# An antibody Fv against a Sporichthya ATP-binding protein

The starting design is an antibody Fv that sits against several strands of its target, an ATP-binding protein from Sporichthya (the sequence may be one domain of it). All structures and binding outcomes here are computational estimates, and none has been measured.

Target sequence: MKPRRPAAPRSFVSPFDRPPEVAAEPEVYELGDRVSHDSYGIGTVYALENGAAVTVDFSSGDKRRFTLPCAKLCRL

Starting design: VH: QVQLVESGGGVVQPGRSLRLSCAASGFTISSYIMHWVRQAPGKGLEWVAVMWLNGDNKDYVDSVKGRFTISRDNSKNTLYLQMNRLRAEDTAVYYCARERQVPLGPRGIDGQYHIDVWGQGTTVTVSS VL: DIQMTQSPSSLSASVGDRVTITCRASQGVDNFLGWYQQKPGKAPKRLIYAASNLDSGVPSRFSGSGSGTEFTLTISSVQPEDFVTYYCLQNQITPYTFGGGTKVEIK

Co-folded model of the target and the binder:
Amino acid sequence: MKPRRPAAPRSFVSPFDRPPEVAAEPEVYELGDRVSHDSYGIGTVYALENGAAVTVDFSSGDKRRFTLPCAKLCRL
Amino acid sequence: QVQLVESGGGVVQPGRSLRLSCAASGFTISSYIMHWVRQAPGKGLEWVAVMWLNGDNKDYVDSVKGRFTISRDNSKNTLYLQMNRLRAEDTAVYYCARERQVPLGPRGIDGQYHIDVWGQGTTVTVSS
Amino acid sequence: DIQMTQSPSSLSASVGDRVTITCRASQGVDNFLGWYQQKPGKAPKRLIYAASNLDSGVPSRFSGSGSGTEFTLTISSVQPEDFVTYYCLQNQITPYTFGGGTKVEIK
Repeated sequence: MKPRRPAAPRSFVSPFDRPPEVAAEPEVYELGDRVSHDSYGIGTVYALENGAAVTVDFSSGDKRRFTLPCAKLCRL
Repeated sequence: QVQLVESGGGVVQPGRSLRLSCAASGFTISSYIMHWVRQAPGKGLEWVAVMWLNGDNKDYVDSVKGRFTISRDNSKNTLYLQMNRLRAEDTAVYYCARERQVPLGPRGIDGQYHIDVWGQGTTVTVSS
Repeated sequence: DIQMTQSPSSLSASVGDRVTITCRASQGVDNFLGWYQQKPGKAPKRLIYAASNLDSGVPSRFSGSGSGTEFTLTISSVQPEDFVTYYCLQNQITPYTFGGGTKVEIK
């Protein structure tokens, strides 16, 4: 019998080698955290809503609410 | 039964202060996002202030920043709006409102936001 | 600040008509848009949250659509109790802002 199984994935798969996939837990934000948004740049966590949403104070002066998880938002 | 009741409105001269109260019953005020919304006579609705779940986190419409302060007293289950240096343009019916986050559902009601309960309003008139 | 432009400011309709109300945001607000109904002398009542989700106990003739900058409230067959004023609210960017309102009047 010829064993035919895919090779095991490498332990450090490059993001460029696989399609996007949500596998990680959402970020946990705290008041005053510095964050980066792909579209709005760098801001500071201004308000929290029990893990459901976060309001970020961006350097533009806009305070904007995001539903969590938010793939475009990360802690710095 | 969930209810919000505003009080403390009245007729005052420009430059004076008032404190509005919003007594909550049927729920714990510190578990919800709370708002003040006003409506000038014959006009539309205007959002005034929010207090997020952390009671230190607040924001205001620009026209009231530095003059109005939203606060709460958890032991009295009551929201407040301290209004200083009142102006004629602050004349309105003032509503307090509760914003409820929906429970997580199996299919993505996650992060839904809505004001679900309003008080009946209290009237503030600022005139000479 | 986000300007919410609501149109029309008023409209006339007969019972059974389809009514469409539009809100346009000066910046994208994703789906952070609610629709509220206000009867004279009363506090507002929520109809729609998150642009398109019908609130519990609201008749199915009400629907919401849109995302980003353009949003629509539709009443598929207007009833006698629907001849009141409607507001949109964006709640993504403080200061949160209401549209100017639409008064729906009986023809």

Numbering is sequential along each chain. Antibody residues carry the prefix VH or VL; all others belong to the target.

VH covers the region around target Y46 and E49. VH W52 lies against Y46, A47 and T55, while VH I33, VH L53 and VH Y113 gather around E49. VL follows the target strand from K63 to F66, with VL Q92 and VL T94 forming backbone-to-backbone hydrogen bonds. Salt bridges reach this same basic strand, from VH D59 to K63 and from VH E99 to R65.

## The VH loops around target E49

The first mutant combines VH I109P and VH Y113L in CDR-H3. The original isoleucine has no stable contact with the target, and the tyrosine rests on E49.

The predicted effect is positive, and this mutant becomes the current lead, on which further mutations are made. VH L113 touches both E49 and R65, VL Q27 gains a hydrogen bond to R64, and VL F32 reaches T67. The loop may settle differently, but neither mutation can be credited alone.

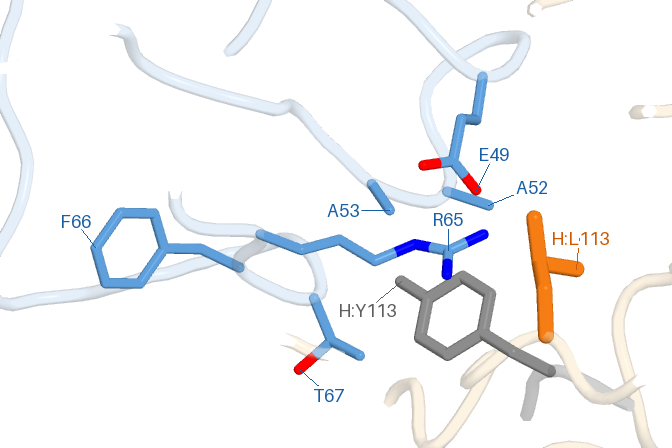
VH Y113L near target E49, R65 and T67, with the old side chain gray, the new one orange and target residues blue. Dashes in these pictures mark polar contacts in a single prediction; some don't hold up in repeat predictions, and the text doesn't count them.

VH W52R replaces the CDR-H2 tryptophan lying on Y46, A47 and T55, and VH E99N replaces the CDR-H3 glutamate paired with R65.

Computed binding goes down sharply, so the current lead stays. The mutant cannot be placed reliably, leaving its contacts unknown. Losing a broad aromatic surface and a salt bridge could each be costly, as could added positive charge near a basic strand.

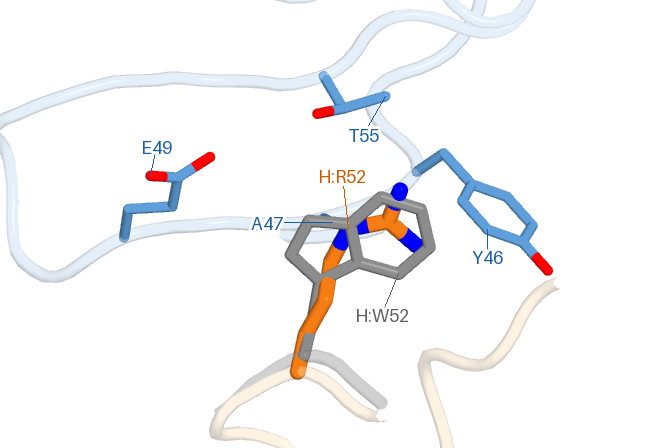
VH W52R laid onto the earlier pose, beside target Y46, A47, E49 and T55.

## The VL loops along target R64 and R65

In CDR-L1, VL G28W changes a glycine whose backbone hydrogen-bonds to R64, and VL F32Q changes a ring spanning R65, F66 and T67.

The pair is predicted to weaken binding greatly and is dropped. VL W28 keeps the backbone bond. VL Q32 touches R65 and bonds to its backbone but no longer covers F66 or T67, and VL I93 loses contact with D62. A flexible amide is probably a poor substitute for the ring, although the bulky tryptophan may contribute.

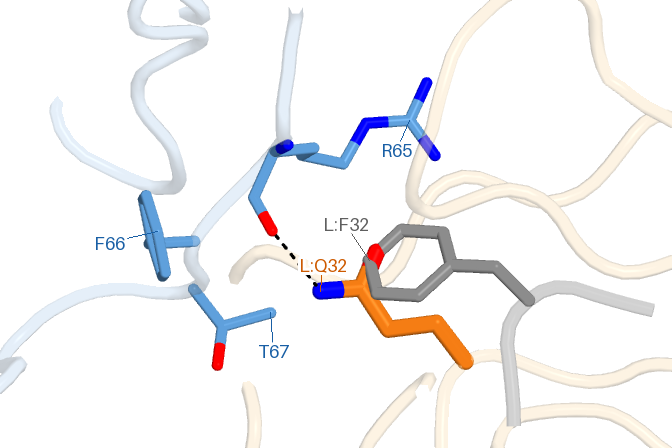
VL F32Q beside target R65, F66 and T67.

The next mutant pairs VH L53Y, at a leucine touching E49, with VL Q92L in CDR-L3. The glutamine lies against R64 and R65, hydrogen-bonding to R64 and to the backbone of R65.

The predicted effect is strongly negative, and neither mutation is kept. No dependable pose emerges. Leucine cannot make glutamine's side-chain hydrogen bonds, which is one plausible cause; crowding by the tyrosine is another.

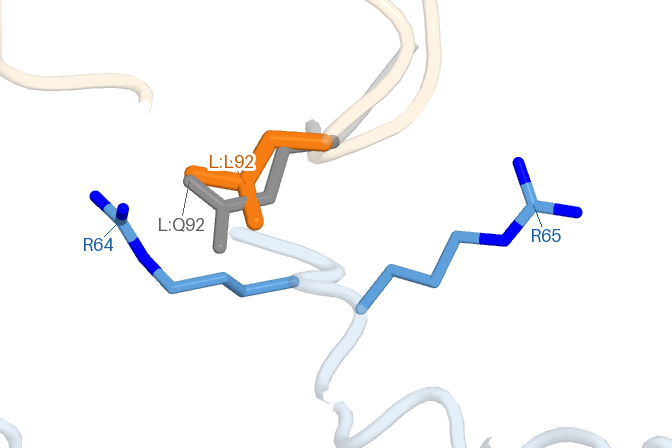
VL Q92L superimposed on the earlier pose, with target R64 and R65.

VL Q92L appears again, now with VL I93V, which shortens a side chain touching D62 and R64.

This mutant is also expected to reduce affinity greatly and is set aside. Its placement is again uncertain. The shared mutation points toward VL Q92 as an important polar contact, though it is never changed alone.

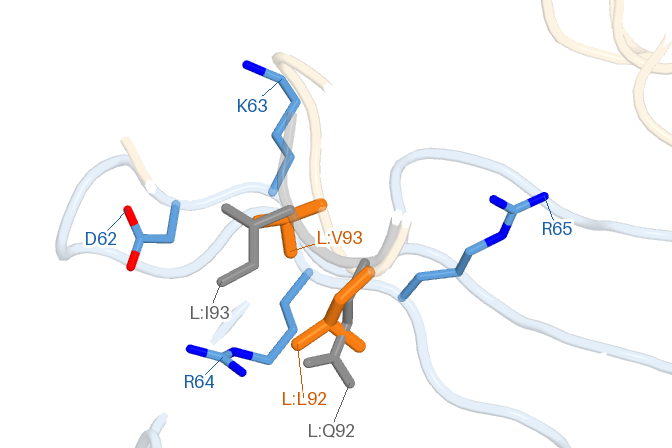
VL Q92L and VL I93V laid onto the earlier pose, along target D62, K63, R64 and R65.

## Target Y46 and the CDR-H3 loop

VH N57F replaces an asparagine that touches Y46 and hydrogen-bonds to its backbone. Alongside it, VH Q101M replaces a glutamine resting on A52.

Computed binding goes down, and the current lead stands. VH F57 contacts L31, Y46 and A47 but lacks the hydrogen bond, while VH M101 lies against E49. The added nonpolar contact apparently does not make up for what the amides provide.

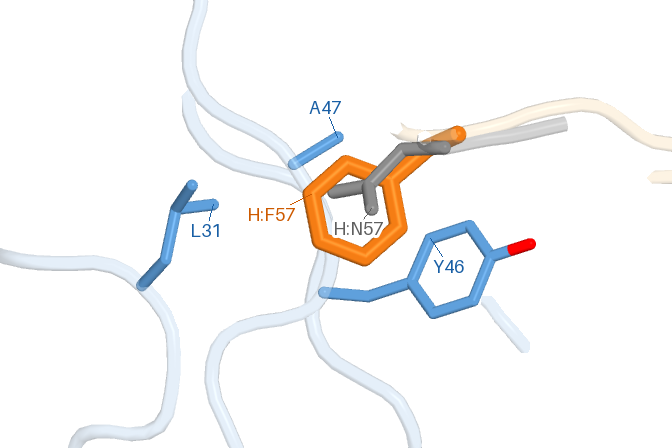
VH N57F among target L31, Y46 and A47.

VH P109F changes a proline with no lasting target contact, while VH L113Y restores tyrosine where leucine touches E49 and R65.

Predicted binding is essentially unchanged, so the current lead is retained. VH F109 grazes T67, and VH Y113 covers E49, A52, A53 and R65. Either leucine or tyrosine seems acceptable here, and a wider footprint need not bring a benefit.

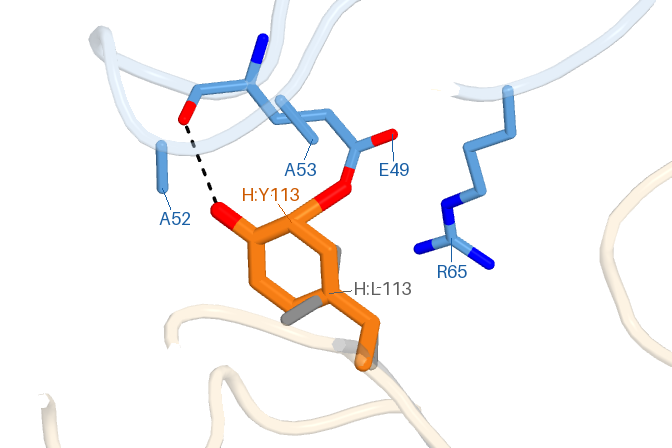
VH L113Y with target E49, A52, A53 and R65.

## CDR-H3 and the contacts to target K63

VH G111L adds a side chain where glycine brushes T67. VL T94G removes one from a residue whose backbone pairs with that of K63.

The predicted effect is large and negative, and the mutant is discarded. VH L111 rests on T67, VL G94 keeps the backbone bond, and VH D59 gains contact and a hydrogen bond with Y46, while VL I93 loses D62. These contacts do not explain so large a drop. Glycine may loosen CDR-L3, but that is conjecture.

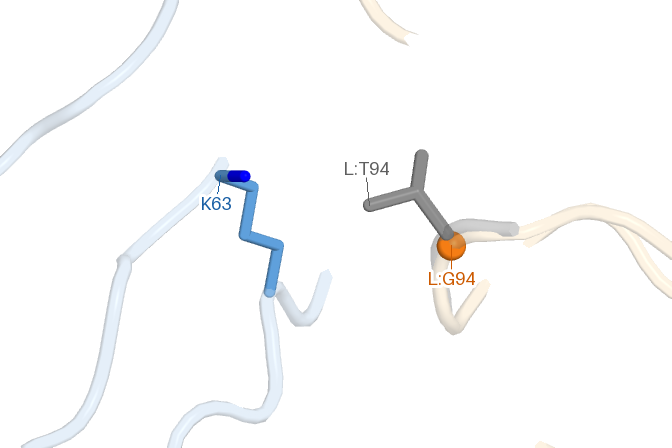
VL T94G opposite target K63.

VH R107G and VH P109I both alter CDR-H3 residues that have no consistent partner on the target.

Computed binding holds about level, and neither is adopted. The new residues also make no stable contact, although VH Q101 now touches N50. This stretch of the loop appears tolerant of substitution.

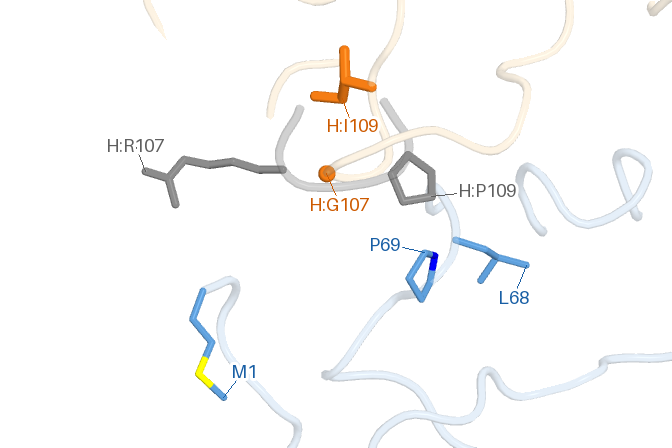
VH R107G and VH P109I, with target M1, L68 and P69.

VH D59T replaces the aspartate paired with K63, and VH L113T replaces the leucine against E49 and R65.

Together they are predicted to weaken binding severely, leaving the current lead in place. There is no trustworthy pose to inspect. Threonine supplies neither aspartate's charge nor the reach of leucine or tyrosine, so either loss could matter.

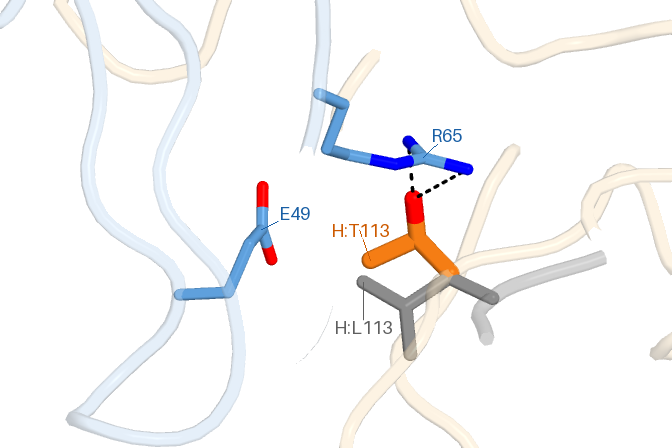
VH L113T near target E49 and R65.

## The margins of CDR-H2 and CDR-H3

VH D56G and VH D110G each exchange an aspartate without a stable target contact for glycine.

The pair is expected to enhance affinity, and this mutant becomes the current lead. VH G110 lightly contacts A52, T67 and L68, and VH Q101 gains a hydrogen bond to E49. Glycine may let CDR-H3 approach more closely, and removing unpaired acids may ease repulsion from E49. The contributions cannot be separated.

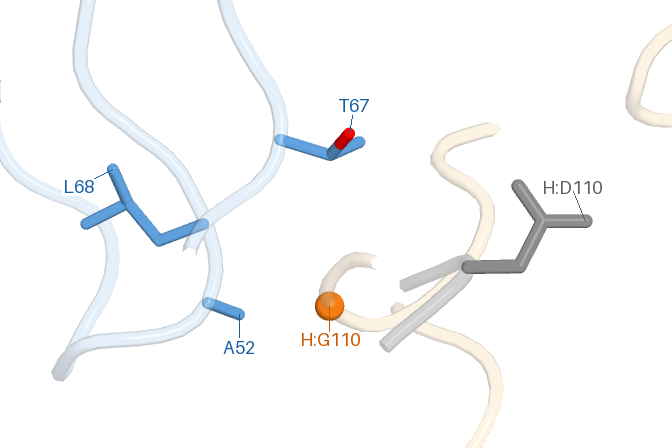
VH D110G near target A52, T67 and L68, with the old binder laid onto the new pose.

VH N57S shortens the asparagine bonded to the backbone of Y46. VH Q101R replaces the glutamine that now bonds to E49 and touches A52.

The predicted effect is negative, so both are left behind. VH S57 keeps the backbone bond but leans on A47 instead of Y46, and VH W52 picks up T55. VH R101 finds no steady partner, despite the acidic E49 nearby. The lost glutamine contacts or the reduced packing on Y46 may be responsible.

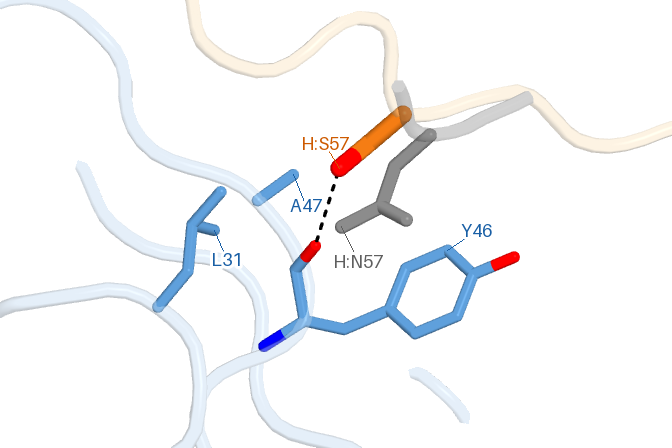
VH N57S beside target L31, Y46 and A47.

VH G110N and VH G111D put polar side chains on adjacent glycines. Both glycines skim A52 and T67, and VH G110 also grazes L68.

The predicted effect is neutral, and the current lead keeps its glycines. Neither new residue holds a target contact. VH N54 loses L31 and VH Q101 loses its bond to E49, while VH D59 adds packing against K63. The lost contacts seem to be minor or compensated.

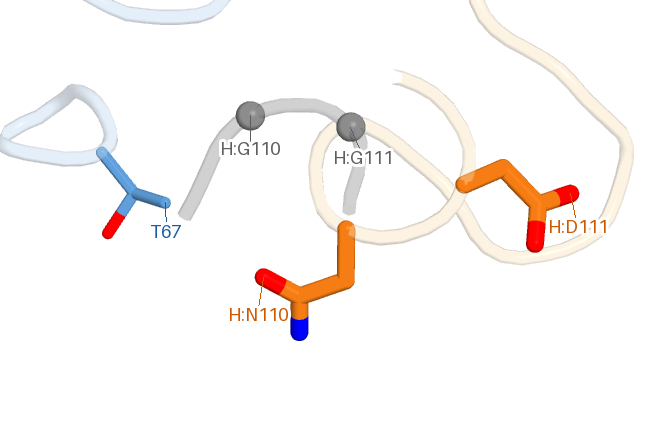
VH G110N and VH G111D near target T67, with the old binder laid onto the new pose.

## The charged stretch from target D62 to R65

VH E99Y replaces the glutamate that pairs with R65 but also lies near the like-charged E49. VL I93E puts an acid where isoleucine touches D62 and R64.

This mutant is predicted to weaken binding and is not kept. VH Y99 only grazes R65, and VL E93 forms a salt bridge to R64 while sitting close to the acidic D62. The pose shifts: VH I33 leaves E49, VH N54 leaves L31, VH W52 trades A47 for T55 and K63, and VH N57 gains a hydrogen bond to Y46. The new salt bridge probably fails to offset the lost one and the repulsion from D62.

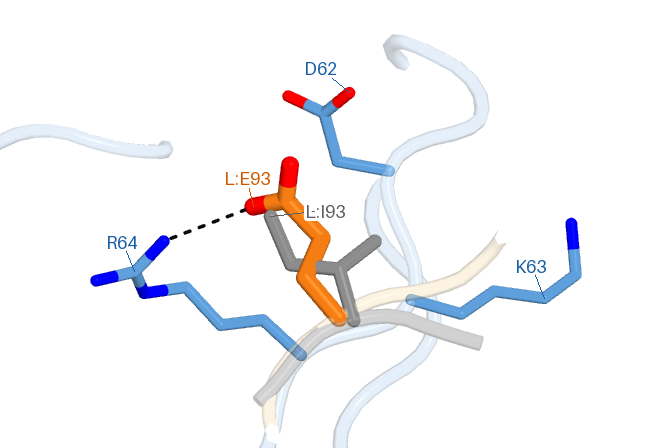
VL I93E beside target D62, K63 and R64.

VH G111I enlarges a glycine that skims A52 and T67. VL N91D adds a charge to a residue whose backbone hydrogen-bonds to R65.

Computed binding goes up, making this the current lead. VL D91 keeps the backbone bond and adds a salt bridge to R65, while VH I111 only brushes T67. VH W52 gains contact with T55, VH Q101 touches E49 without its hydrogen bond, and VH L113 leaves R65. Adding a complementary charge with little change in shape is the likeliest explanation, though the isoleucine may contribute.

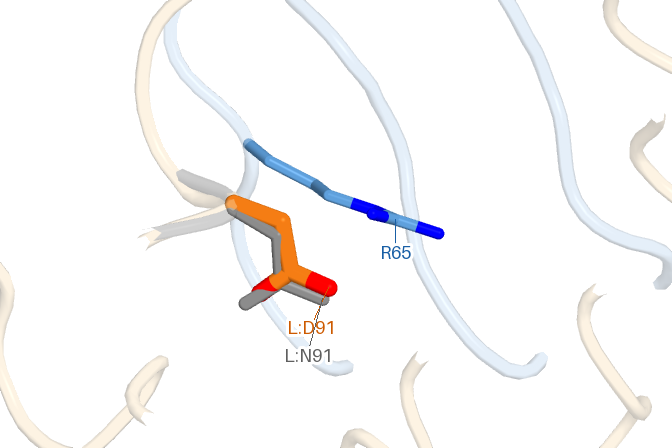
VL N91D next to target R65.

## The whole interface

This last lead is the best design overall, carrying VH D56G, VH I109P, VH D110G, VH G111I, VH Y113L and VL N91D. Together they are predicted to strengthen binding greatly over the start. The interface is modelled with confidence and includes a hydrogen bond between the backbones of VH G110 and target L68.

Final design: VH: QVQLVESGGGVVQPGRSLRLSCAASGFTISSYIMHWVRQAPGKGLEWVAVMWLNGGNKDYVDSVKGRFTISRDNSKNTLYLQMNRLRAEDTAVYYCARERQVPLGPRGPGIQLHIDVWGQGTTVTVSS VL: DIQMTQSPSSLSASVGDRVTITCRASQGVDNFLGWYQQKPGKAPKRLIYAASNLDSGVPSRFSGSGSGTEFTLTISSVQPEDFVTYYCLQDQITPYTFGGGTKVEIK

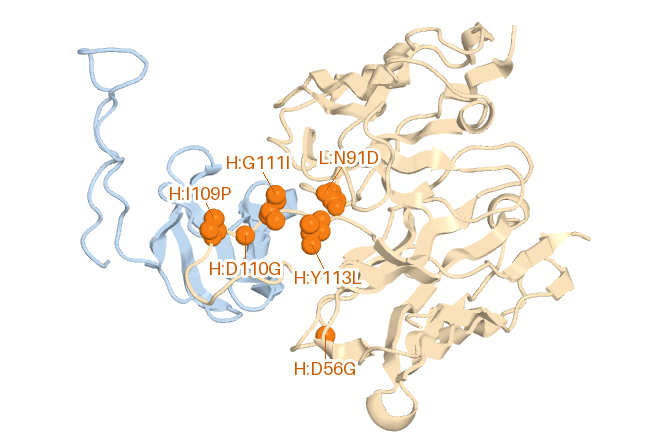
The final complex, with the target pale blue, the binder pale orange and side chains that differ from the start as orange spheres.

The predictions favor a binder that meets the target's basic strand with well-placed acids: VH D59 for K63, and VH E99 and VL D91 for R65. They also favor a hydrogen-bonding amide at VL Q92 and at VH N57, aromatic surfaces at VH W52 and VL F32, and a sizeable side chain such as leucine or tyrosine at VH 113. The stretch from VH 109 to VH 111 is more permissive, and glycines are preferred to the pair of aspartates at VH 56 and VH 110.

Because the mutations come in pairs, these preferences remain inferences. They argue against removing the salt-bridging acids, trading the aromatic rings for polar side chains or the bonded amides for nonpolar ones, putting glycine at VL 94, and placing an acid beside target D62.